Target, a general stress protein from the Terrabacteria group (possibly one domain of it): MVTRSTFTPVADGDALDALWERSGAEPVVLFKHDPFCSISLVAYQEVANLGRDVAVVDVARAKALAKDVAKRTGVRHESPQVIVLRDGAAAWDASHWDITANAIADALADGPATP

Starting antibody Fv, with the heavy and light chains each numbered sequentially: VH: QVQLVQSGAEVKKPGASVKVSCKASGYTSPDDFISWVRQAPGQGLEWMGVIFGNGRTKYAQKLQGRVTMTTDTSTSTAYMELRSLRSDDTAVYYCARYLKKGGRVWGQGTTVTVSS VL: DIQMTQSPSSLSASVGDRVTITCRASEDVHEFLSWYQQKPGKAPKLLIYAAEGLQTGVPSRFSGSGSGTDFTLTISSLQPEDFATYYCQQLLNLWTFGQGTKLEIK

The site centers on a helical stretch of the target bearing S38, I39, L41, V42, Y44, Q45, E46 and A48. Around it lie strand residue F7 and loop residues including R4, S5, F36 and W97. All structures and changes in binding described here are predictions, not measurements. Each trial modifies the template, the best design so far, and is compared with it.

In trial 1, under heavy F52->N + light Y49->F, predicted binding is worse. In the template, heavy F52 rests against target V42 and W97, and light Y49 against target F36. Asparagine probably covers the hydrophobic pair poorly, but the variant has no reliable pose to show this.

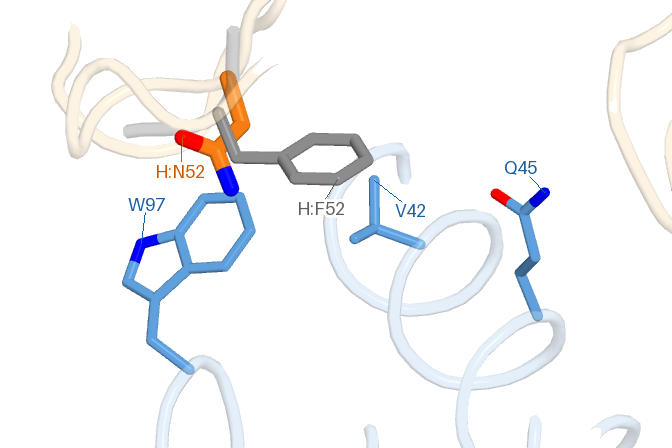
Heavy F52->N near target V42, Q45 and W97, with the old side chain gray, the new one orange and target residues blue. The close-ups each come from a single predicted structure, whose polar contacts are dashed; some don't hold up in repeat predictions, and the text doesn't count them.

In trial 2, the heavy D31->N + light N93->G variant is expected to bind less tightly. Heavy D31 lies against target I39, while light N93 only grazes target R4 and N49. A charge disappears and a loop gains flexibility, but with the new placement uncertain, neither can be blamed.

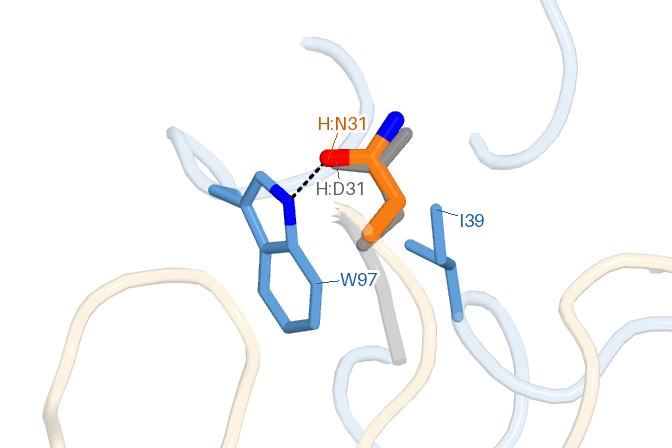
Heavy D31->N near target I39 and W97.

In trial 3, heavy K58->A makes the antibody a poorer predicted binder. The lysine forms a salt bridge with target E46, which alanine cannot do. That loss is the likely cost, although the variant cannot be confidently placed.

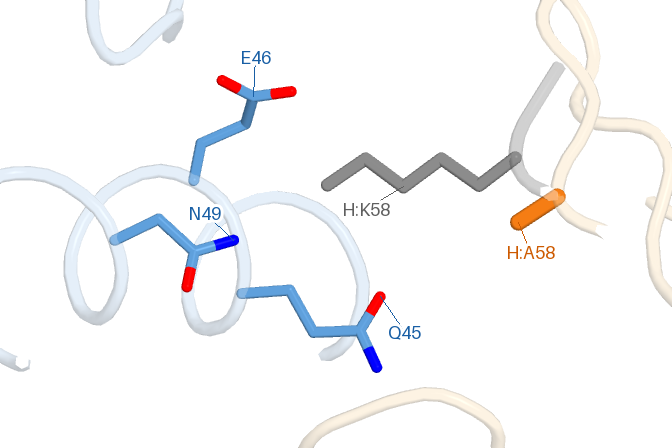
Heavy K58->A near target Q45, E46 and N49.

In trial 4, with heavy D31->P + heavy G53->Q, computed binding weakens. Proline constrains the backbone beside target I39, and glutamine adds bulk where glycine just brushes target W97. Either could disturb the fit, and no dependable pose emerges.

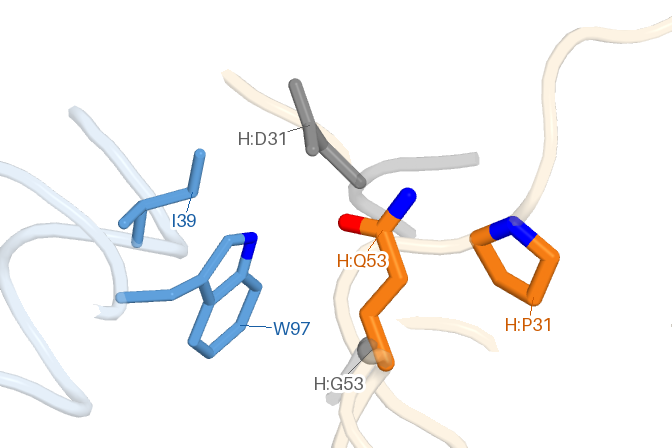
Heavy D31->P + heavy G53->Q, overlaid on the template's pose, near target I39 and W97.

In trial 5, the heavy N54->D + light L92->P variant is predicted to hold the target less tightly. Heavy N54 contacts target W97, and light L92 contacts target R4. The new contacts are uncertain, but a charge beside the tryptophan or a stiffened light CDR3 could be unfavorable.

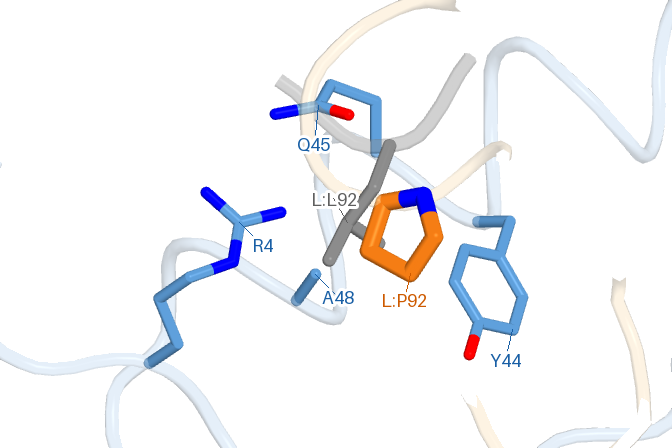
Light L92->P near target R4, Y44, Q45 and A48.

In trial 6, heavy F52->N + light L91->S yields a weaker binder in the model. The ring against target V42 and W97 is removed again, along with a leucine that skims target L41. The pose is unresolved, but trading hydrophobic side chains for small polar ones plausibly costs packing.

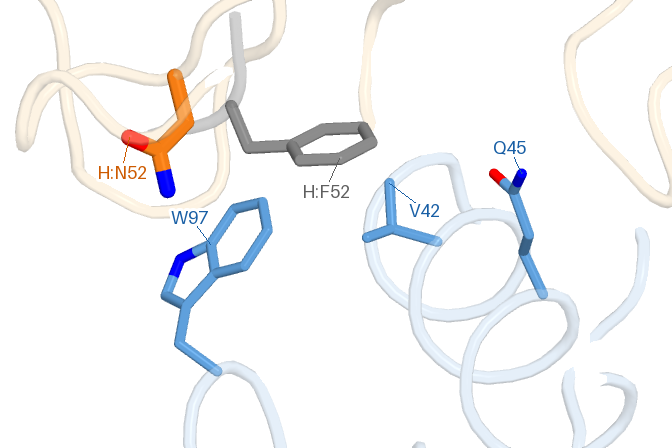
Heavy F52->N, overlaid on the template's pose, near target V42, Q45 and W97.

In trial 7, under light W95->T, predicted binding declines. The tryptophan has only a marginal contact with target Q45, which hardly explains the result, and the variant has no reliable pose. A large ring here may help support the surrounding loops.

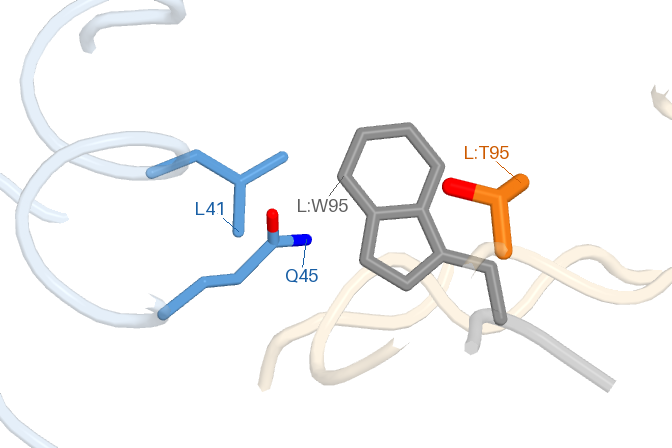
Light W95->T near target L41 and Q45.

In trial 8, the light L91->R + light L92->M variant is expected to bind more weakly. The leucines sit by target L41 and R4, respectively. Arginine may be unwelcome near a hydrophobic residue and another positive charge, though the new arrangement is unknown.

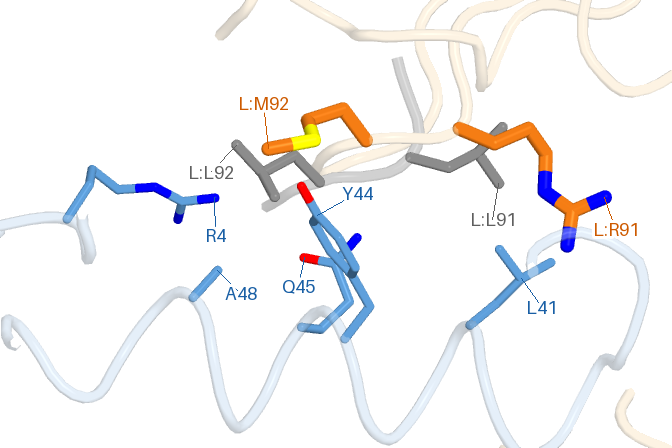
Light L91->R + light L92->M near target R4, L41, Y44, Q45 and A48.

In trial 9, heavy R56->Y + heavy Y98->V makes the antibody a poorer computed binder. Heavy R56 forms a salt bridge with target E46, while heavy Y98 grazes target S38. No trustworthy pose results, but as in trial 3, a positive partner for E46 is gone.

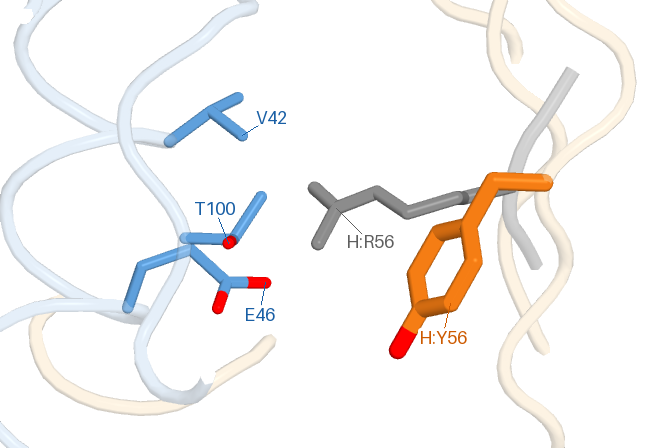
Heavy R56->Y, overlaid on the template's pose, near target V42, E46 and T100.

In trial 10, under light W95->Y, predicted binding is better. Tyrosine keeps the faint contact with target Q45 and also brushes target V42, while the backbone of heavy P30 gains a hydrogen bond to target W97. Together with the threonine result, this suggests that the position wants a ring, and that a smaller one with a hydroxyl fits better. This variant becomes the template.

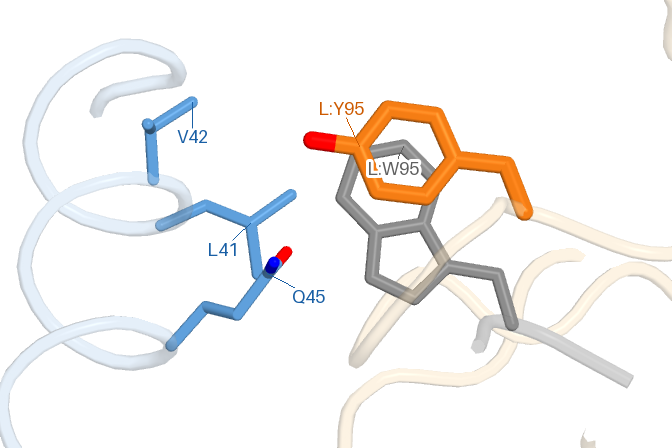
Light W95->Y near target L41, V42 and Q45.

In trial 11, the heavy F52->D + heavy Y98->D variant is predicted to bind far less tightly. Two rings, one against target V42 and W97 and one near target S38, become carboxylates. The variant cannot be placed reliably, but burying unpaired charges would be costly.

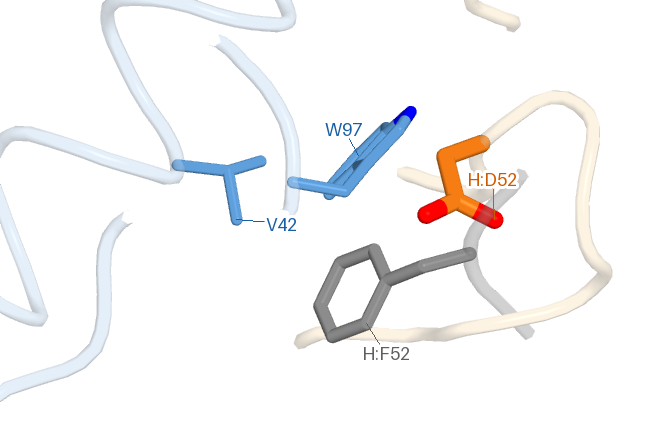
Heavy F52->D near target V42 and W97.

In trial 12, heavy L99->D + heavy K101->Y produces a much poorer binder in the model. Heavy L99 hydrogen-bonds to target S38 through its backbone, and heavy K101 skims target F36. The substitutions make heavy CDR3 more negative and may reshape it, though no convincing pose is available.

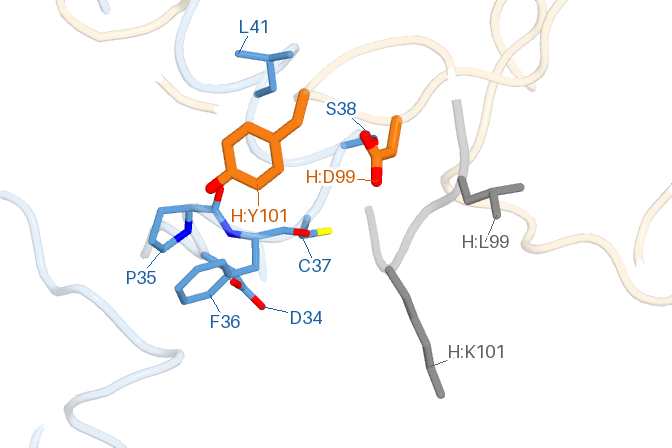
Heavy L99->D + heavy K101->Y, overlaid on the template's pose, near target F36, S38 and L41.

In trial 13, with heavy F52->Y + light Y49->S, computed binding improves. Heavy Y52 keeps the packing against target V42 and W97, consistent with a need for the ring that asparagine and aspartate lack. Light S49 gives up most of the contact with target F36, while light A50 now meets target P35. The credit cannot be divided, and both substitutions enter the template.

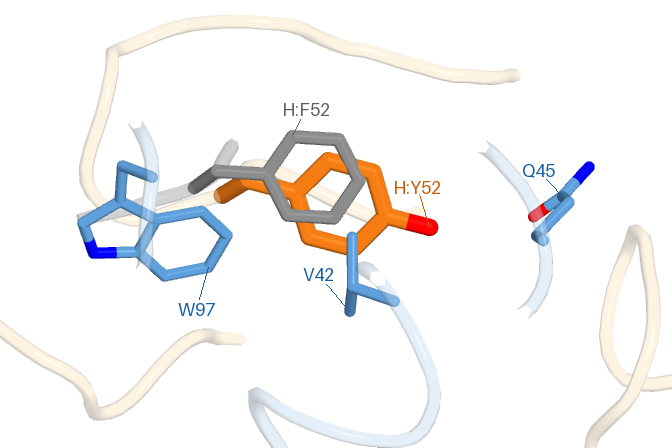
Heavy F52->Y near target V42, Q45 and W97.

In trial 14, the heavy N54->T + heavy L99->H variant is expected to bind far more weakly. Heavy T54 still contacts target W97, heavy H99 keeps the backbone bond to target S38, and heavy G102 gains a backbone bond with target F36. However, heavy P30 and F33 both lose their hold on target W97. That may contribute, though the contacts do not fully explain so large a drop.

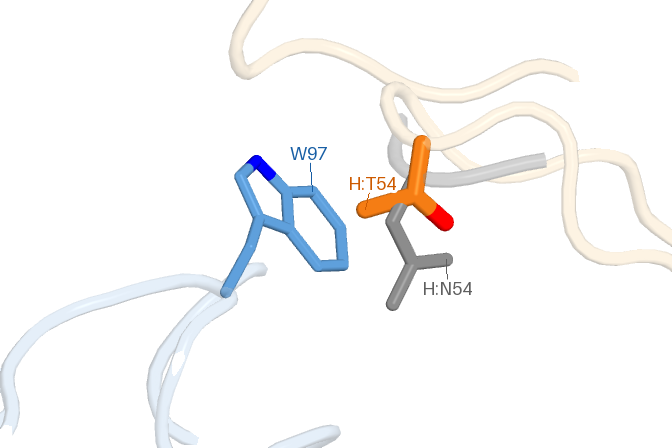
Heavy N54->T near target W97.

In trial 15, light H30->Y + light F32->L makes the antibody a far better predicted binder. Light H30 packed against and hydrogen-bonded to target Y44. The longer tyrosine reaches target R4, F7, Y44 and A48 and hydrogen-bonds to the backbone of target S5. Light L32 keeps target L41 and Y44 but lets go of target H33.

The pose also shifts. Heavy D31 gains hydrogen bonds to target S38 and W97, and heavy F33 moves from target W97 to L41. Heavy P30 loses its bond to target W97, and heavy L99 changes how it bonds to target S38. The tyrosine's broad contact is a plausible source of the gain, but the smaller leucine may let it settle there. Both are carried into the template.

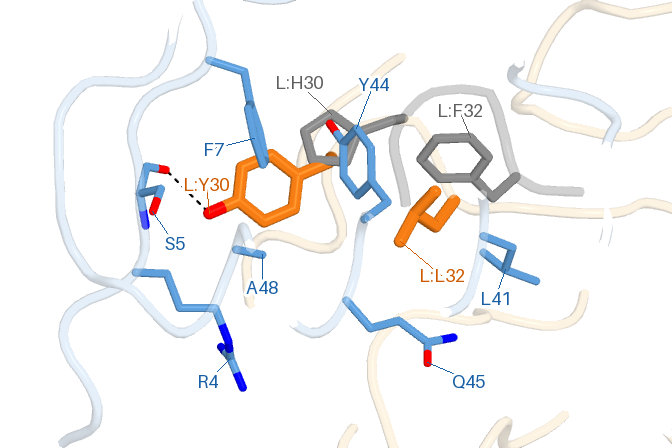
Light H30->Y + light F32->L near target R4, S5, F7, L41, Y44 and A48.

In trial 16, under heavy F33->A + light L92->V, predicted binding is far worse. Heavy F33 covers target S38, L41 and V42, whereas alanine makes no lasting contact. The antibody adopts a different pose, with light V92 against target E26 instead of R4. Losing the central ring probably unseats it, although the valine may share the blame.

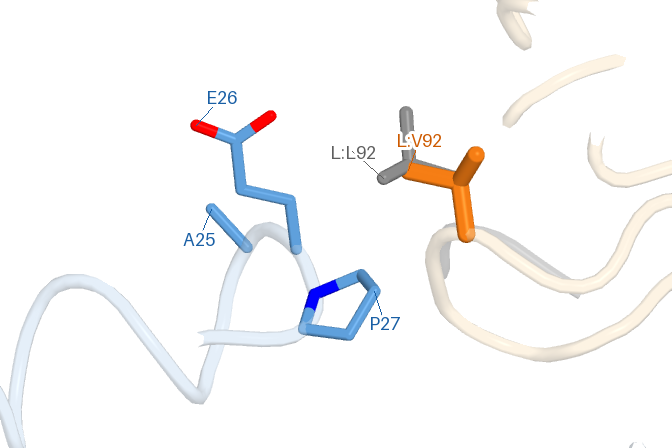
Light L92->V near target A25, E26 and P27, with the template overlaid on the variant's pose.

The best design comes from trial 15 and carries heavy F52->Y + light H30->Y + light F32->L + light Y49->S + light W95->Y. Its modelled interface is confident, and it is predicted to bind far better than the starting antibody.

Final sequence: VH: QVQLVQSGAEVKKPGASVKVSCKASGYTSPDDFISWVRQAPGQGLEWMGVIYGNGRTKYAQKLQGRVTMTTDTSTSTAYMELRSLRSDDTAVYYCARYLKKGGRVWGQGTTVTVSS VL: DIQMTQSPSSLSASVGDRVTITCRASEDVYELLSWYQQKPGKAPKLLISAAEGLQTGVPSRFSGSGSGTDFTLTISSLQPEDFATYYCQQLLNLYTFGQGTKLEIK

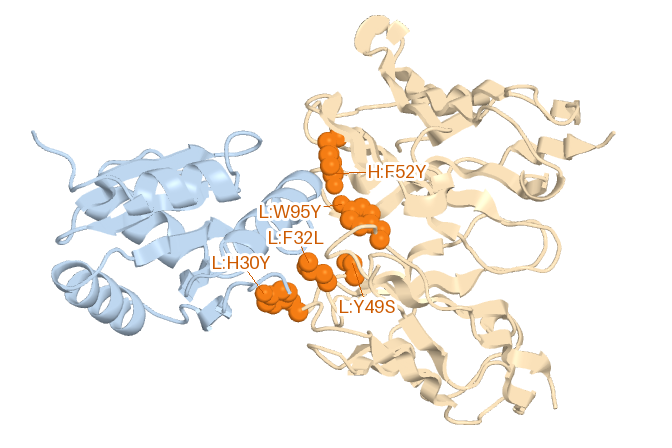
The final complex, with the target pale blue, the antibody pale orange and the side chains that differ from the start as orange spheres.

For this target, the predictions favor aromatic side chains along the helix and its flanks. Heavy F33 covers target S38, L41 and V42, heavy Y52 covers target V42 and W97, and light Y30 reaches the patch around target F7, Y44 and A48. Light L32, light L91 and heavy Y98 add packing on target L41. At light position 95, tyrosine is preferred to tryptophan or threonine, and in the final model it hydrogen-bonds to target Q45.

Around this core, the predictions favor complementary polar partners: heavy R56 for target E46, light E27 for target R4, heavy D31 for target W97, and the backbone of heavy L99 and K100 for target S38. Heavy K58 also seems worth keeping, although its salt bridge is not evident in the final model. They argue against small or charged replacements for the interface rings, loss of positive charge near target E46, and prolines at heavy 31 or light 92. Most of these cautions rest on paired substitutions, so they are less certain for any single position.